# Changing a minibinder against an Echinicola acetyltransferase

A polar protein surface poses a problem for a binder: its groups are already well solvated, and new contacts must repay the cost of displacing water. This site, on a GNAT family acetyltransferase from Echinicola, mixed charged and polar side chains with scattered hydrophobic ones.

Target sequence: MTDQVTIRCGAESMDVHAVHQYLSEVSYWARDIDFKKVQDSIEHSFCAGAFIGNEQVGFVRAVTDYTTFAWVSDVYILEEFSGKGIGQQMLREFLGQEWFGDLRRVMLATKDAHSLYEKFDFMPLDKPEMFMQVLSDKFTLL

Starting 80-residue minibinder: NPNLPKDSPEYQAWEARFLAAMREAFAEAFAIYRKYRRQGNPAKGERLMDQLHEIIDKVAEGILTIDQFLAAKDALLAAN

In silico complex, binder last:
Amino acid sequence: MTDQVTIRCGAESMDVHAVHQYLSEVSYWARDIDFKKVQDSIEHSFCAGAFIGNEQVGFVRAVTDYTTFAWVSDVYILEEFSGKGIGQQMLREFLGQEWFGDLRRVMLATKDAHSLYEKFDFMPLDKPEMFMQVLSDKFTLL
Amino acid sequence: NPNLPKDSPEYQAWEARFLAAMREAFAEAFAIYRKYRRQGNPAKGERLMDQLHEIIDKVAEGILTIDQFLAAKDALLAAN
């Protein structure tokens, strides 16, 4: 019997060990991230995860105040489950939260998934020069 | 040694070795953790990961050397 994908929301529903393993070992943006940083980031974010049985196969989080702004980060689907629409299913549930529709701005950065996010109305910045950053050399995160 | 000056070559060599040791330890422990979750025994998986994090913290605090960590990690994995 093929296990059904379920989407769970909330930091308390996340398997922090699975998320840490992926971010630290597999991701190009968070290589070697400390476990406590992952744990803290989950605790202070709105999270969703894709699950097959007890195993988390996908993750997404937003740093947000729930009312004005969200930064969407750490989106992944395990490679062995990619290409099956799970990422779209997870993002649909994640972005479908009522409060997302009230935000002034929802932002993310992506290396190569632009077509996925365009399905959810993300667009390239029309005035990228209006955004500034301080980039720390102490972290491997985007 | 975590108490070395962070810009010293000795600290950088120690840090690189510790990161490599942690990467391997996490990969080994997570394989067992997944097994416990598939078997419906998530509490045993949580105890394994908690114990691994405890010995990692002791290295970062200077209580264990990397060699002592590797021995403790091997004993932990063997018990699981």

All structures and effects on binding described here came from computation, not experiment. Each mutant was made from, and compared with, the best design so far, called the reference.

## R34G

Binder R34, in helix 1, formed a salt bridge with target E55. Variant R34G, scored against the target, showed a large predicted loss in affinity. No reliable pose emerged. Glycine removed the charge and may also have loosened the helix.

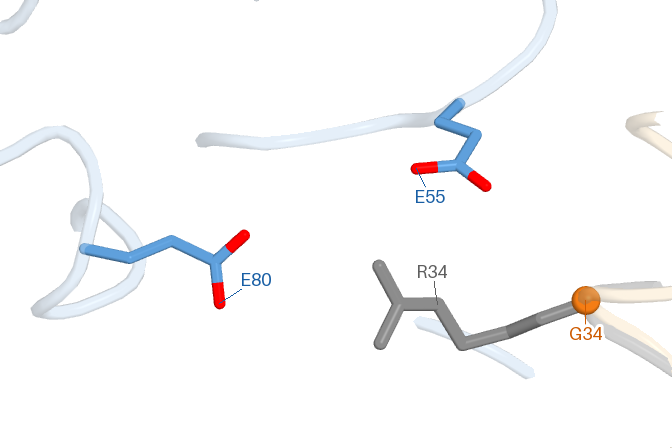
R34G overlaid on the earlier pose near target E55 and E80, with the old side chain gray, the new residue orange and target residues blue. Throughout, dashed lines are the polar contacts of just the one model drawn; the text counts only contacts that most of the models share.

## R34K

Lysine kept the positive charge with which binder R34 had engaged target E55. Given R34K, the model expected essentially unaltered binding, and the reference stayed. K34 made no steady contact, while binder R37 and R38 lost their links to target N54 and E55. The contacts did not explain why this cost so little.

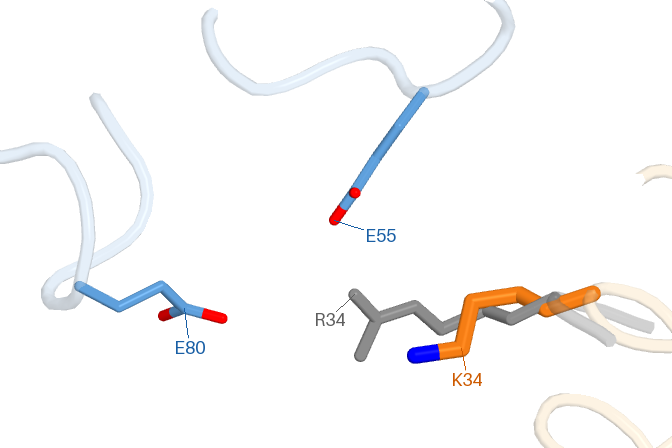
R34K near target E55 and E80.

## F26L+A27R

In helix 1, binder F26 rested against target H20, and A27 grazed target Q21. The F26L+A27R changes seemed to help predicted binding, and this mutant became the reference. L26 still met H20, while R27 formed a salt bridge with target E25. That charge pair plausibly contributed, although neither change was tested alone.

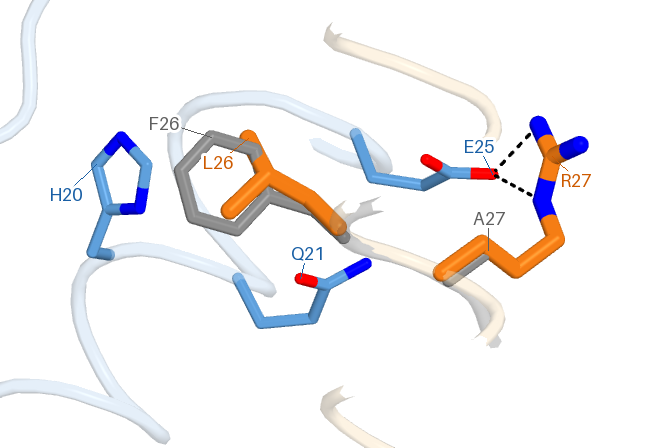
F26L+A27R with target H20, Q21 and E25.

## H53R

Binder H53, in helix 2, lay against target F35. H53R was scored, and the verdict was a predicted loss. Arginine kept that contact and hydrogen-bonded to target H17, but binder E46 lost its own bond to H17, and L26 left target H20. The longer side chain may have disturbed its neighbors.

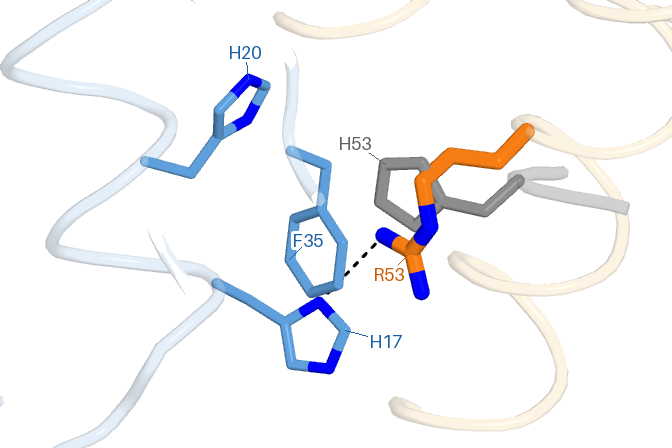
H53R with target H17, H20 and F35.

## R27L+F30A

Binder R27 paired with target E25, and F30, a turn along helix 1, covered target H17, A18 and Q21. Applied to the reference, R27L+F30A strongly disfavored predicted binding. The binder could not be placed reliably. Losing both a charge and a broad ring probably removed too much of the interface.

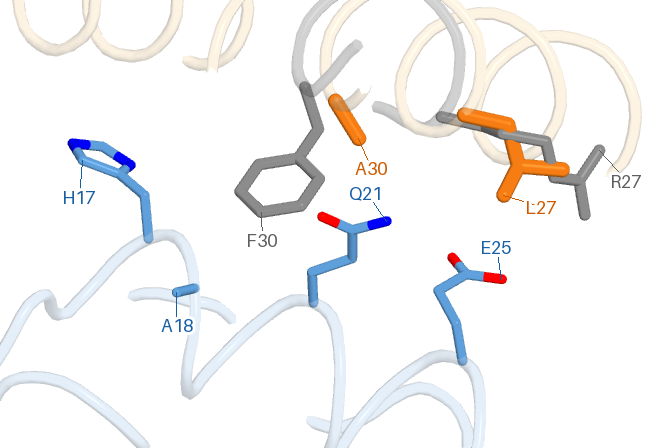
R27L+F30A with target H17, A18, Q21 and E25.

## H53Q

Glutamine replaced the binder histidine that touched target F35. Against the target, variant H53Q showed a large computed loss in affinity. Its pose was uncertain. A flexible amide may have been a poor substitute for a flat ring beside phenylalanine.

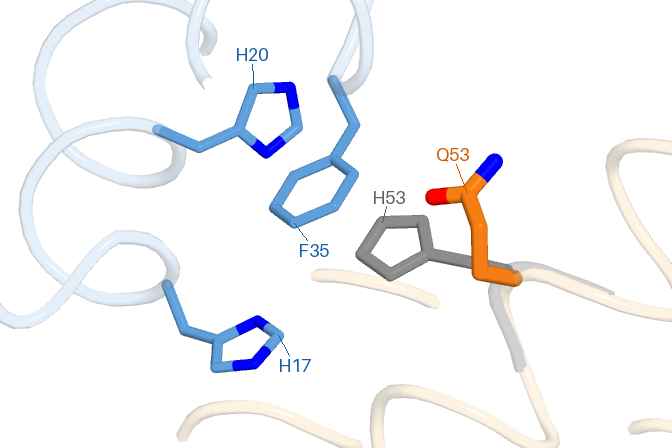
H53Q overlaid on the earlier pose, with target H17, H20 and F35.

## Y33M+R34E

Binder Y33, in helix 1, hydrogen-bonded to target D15 and lay against D15 and H17, while R34 paired with target E55. Given Y33M+R34E, the model expected greatly diminished binding and found no convincing arrangement. Methionine lacked the hydroxyl and glutamate could have repelled E55, but the effects were not separated.

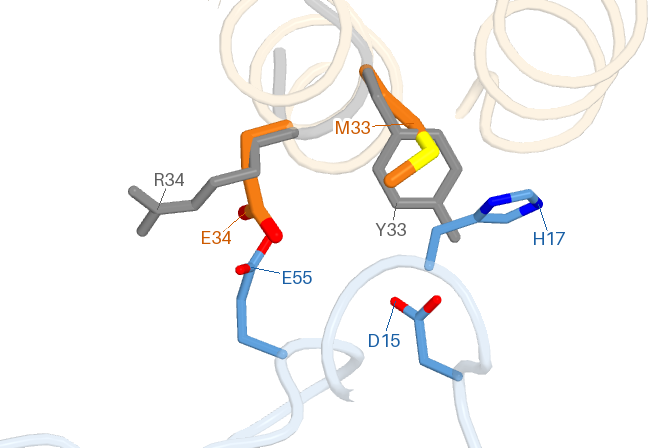
Y33M+R34E overlaid on the earlier pose, with target D15, H17 and E55.

## R27Y

Tyrosine replaced binder R27, the salt-bridge partner of target E25. The R27Y change seemed to hurt predicted binding. Y27 only brushed target Q21, although binder R23 now touched E25. This suggested that the charge pair was worth more here than aromatic bulk.

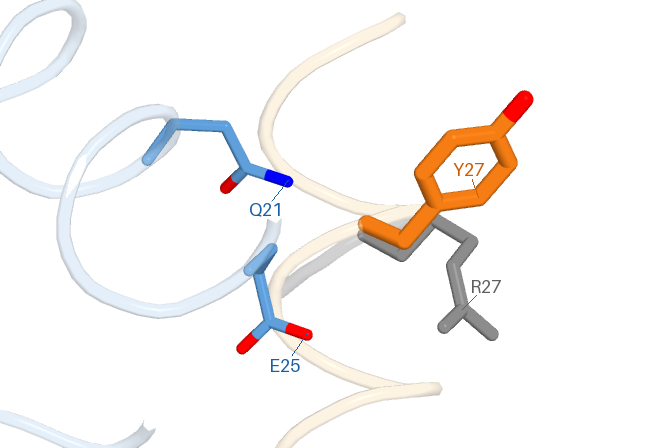
R27Y with target Q21 and E25.

## P42F

Binder P42, in helix 2, had no lasting contact with the target. When P42F was scored, the verdict was a predicted gain, and the change was carried forward. F42 settled against target N54, binder R37 added a backbone hydrogen bond to N54, and R38 regained packing against target E55, though F30 lost touch with target H17. The ring probably helped seat this end of the binder.

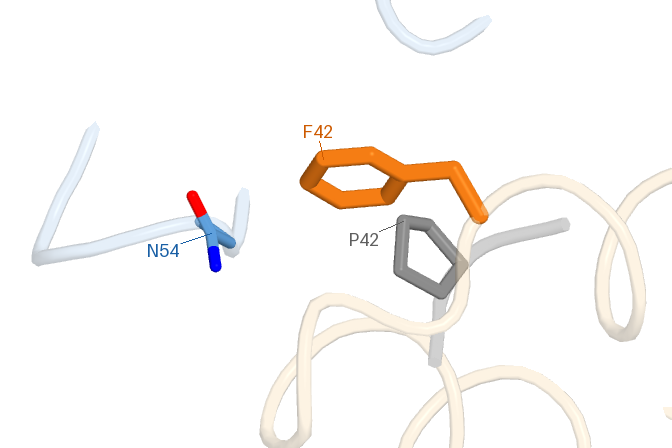
P42F with target N54.

## F30P+H53W

Binder F30 contacted target A18 and Q21, and H53 met target F35. Applied to the reference, F30P+H53W heavily disfavored modelled binding. No dependable complex was predicted. Proline could have distorted helix 1, and tryptophan could have been too bulky, so neither could be singled out.

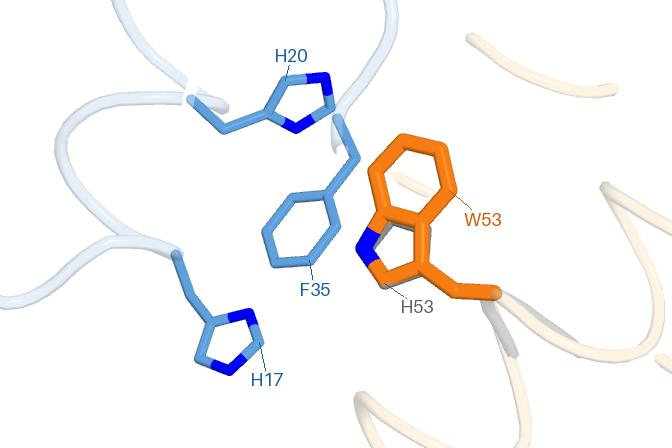
H53W overlaid on the earlier pose, with target H17, H20 and F35.

## L19R+R38A

In helix 1, binder L19 touched target D32, while R38 lay against target E55 and formed a salt bridge with it. Variant L19R+R38A showed a large predicted loss in affinity. Its placement was unresolved, so the contacts could not say which change mattered. Offering a positive charge near D32 evidently did not rescue the pair.

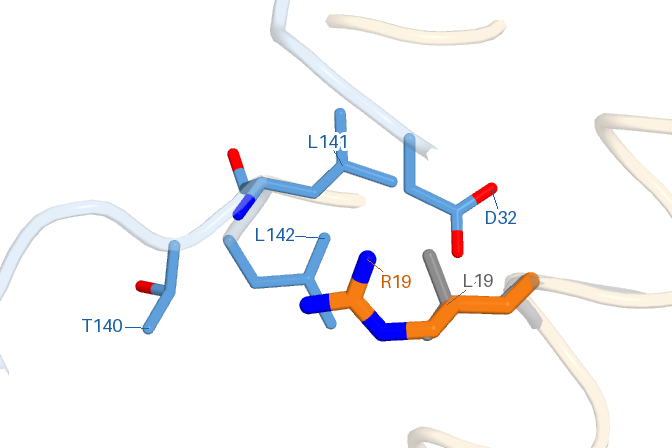
L19R overlaid on the earlier pose, with target D32, T140, L141 and L142.

## A60K

Binder A60, in helix 2, made no consistent contact. Given A60K, the model expected improved binding, and this mutant became the reference. K60 formed a salt bridge with target D34 and rested against target L141. Lysine probably suited the spot by offering both a charged tip and a hydrocarbon stem.

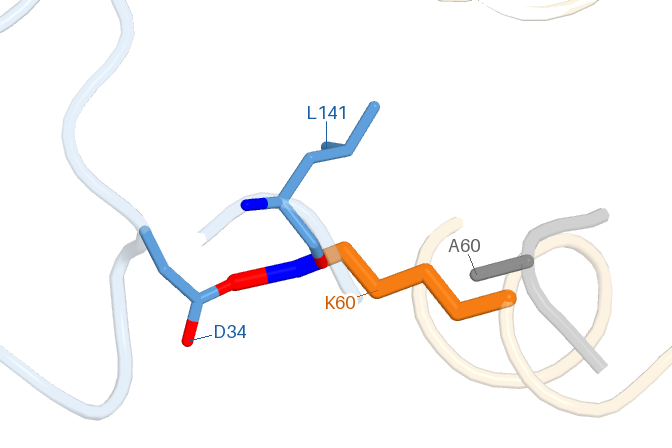
A60K with target D34 and L141.

## K6H+F30R

Binder K6, in a loop, grazed target L142, and F30 covered target A18 and Q21. The K6H+F30R changes seemed to hurt predicted binding badly. H6 had no steady contact. R30 touched target H20 and Q21, hydrogen-bonded to H20 and paired with target E25, while binder R27 lost E25, L19 lost D32 and L26 lost H20. R30 may have competed with R27, although K6H could also have contributed.

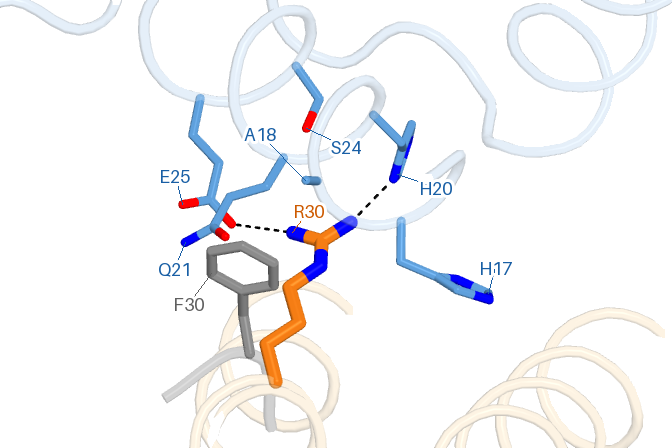
F30R with target H17, A18, H20, Q21, S24 and E25.

## F42P

Binder F42, which lay against target N54, was returned to proline. F42P was scored, and the verdict was a large predicted loss. The N54 contact vanished, as did the packing of binder R38 against target E55, supporting the idea that the ring steadied this region.

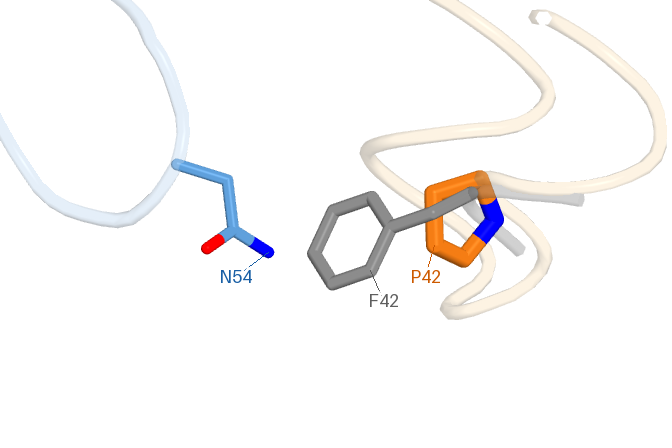
F42P with target N54.

## F30H+E46D

Binder F30 met target A18 and Q21, and E46, in helix 2, hydrogen-bonded to target H17. Applied to the reference, F30H+E46D strongly disfavored predicted binding. H30 kept Q21 and bonded to target E25, which lost its salt bridge with binder R27. D46 made no stable contact, probably because it was too short.

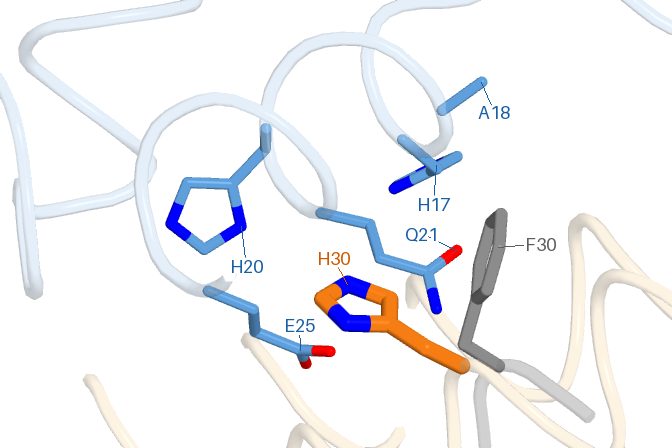
F30H in the double mutant, with target H17, A18, H20, Q21 and E25.

## Y11R

Binder Y11, early in helix 1, rested on target L142. Variant Y11R showed about the same predicted affinity and was not carried forward. R11 only skimmed L142, but binder E15 gained contact there, perhaps compensating.

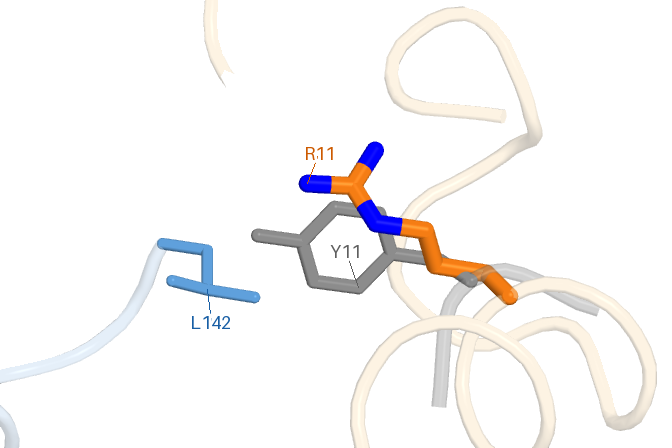
Y11R with target L142.

## R37Y

Binder R37, late in helix 1, formed a salt bridge with target D15 and backbone-mediated hydrogen bonds with target N54. Given R37Y, the model expected sharply diminished binding. It produced no trustworthy pose. A neutral, rigid ring probably could not link those two loop residues as arginine had.

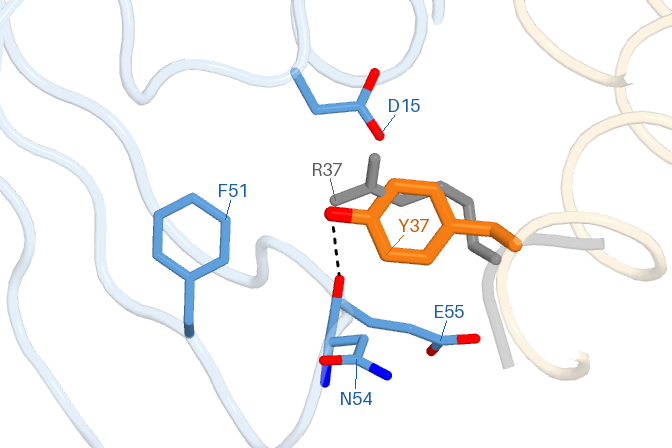
R37Y with target D15, F51, N54 and E55.

## H53T

Threonine replaced binder H53 opposite target F35. The H53T change seemed to hurt predicted binding severely, leaving the pose in doubt. Short, branched threonine may have fallen short of F35, and like arginine and glutamine it lacked histidine's ring.

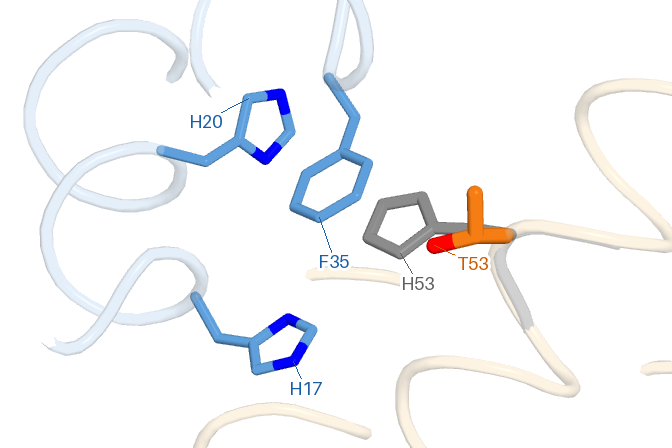
H53T overlaid on the earlier pose, with target H17, H20 and F35.

## F30H

Binder F30, over target A18 and Q21, was changed to histidine on its own. Once F30H was scored, the verdict was a predicted loss. H30 again kept Q21, left A18 and bonded to target E25, while binder R27 lost its salt bridge. As with R30, a polar side chain apparently diverted E25. The larger loss for F30H+E46D suggested that E46D had added its own cost.

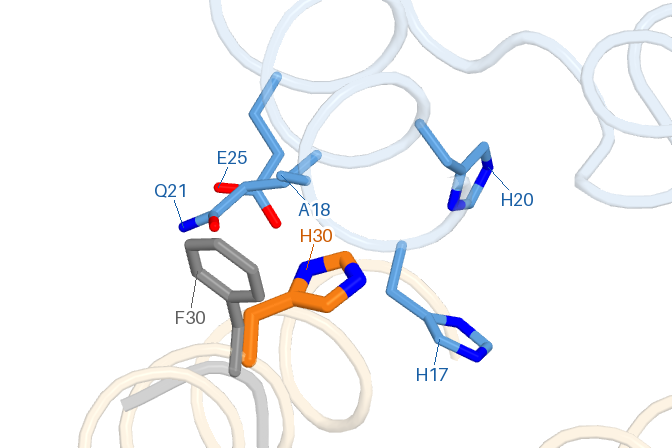
F30H with target H17, A18, H20, Q21 and E25.

## What this target wants from a binder

The best design carried F26L+A27R+P42F+A60K. It ranked far above the start in predicted binding, and its interface was modelled with confidence.

Final sequence: NPNLPKDSPEYQAWEARFLAAMREALREAFAIYRKYRRQGNFAKGERLMDQLHEIIDKVKEGILTIDQFLAAKDALLAAN

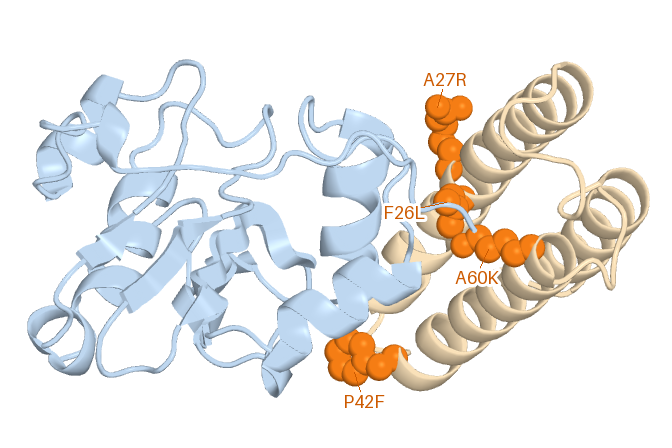
The final complex, with the target pale blue, the binder pale orange and side chains that differ from the start as orange spheres.

The predictions favored long, positive binder side chains facing the target's carboxylates: R27 at E25, R37 at D15 and K60 at D34. Position 34, near target E55, accepted arginine or lysine. They also favored rings at particular binder positions: nonpolar F30 over target A18 and Q21, F42 against N54, and compact H53 against F35. Leucine sufficed at 26, and glutamate appeared preferable to aspartate at 46 for reaching target H17. Binder L19, Y33 and R38 were changed only in double mutants, so the case for keeping them was less direct, while position 11 tolerated arginine.

The predictions argued against glycine at 34, proline at 42, tyrosine at 27 or 37, and every replacement tried at 53. They also disfavored polar side chains at 30, whose new bonds came at the expense of an existing salt bridge.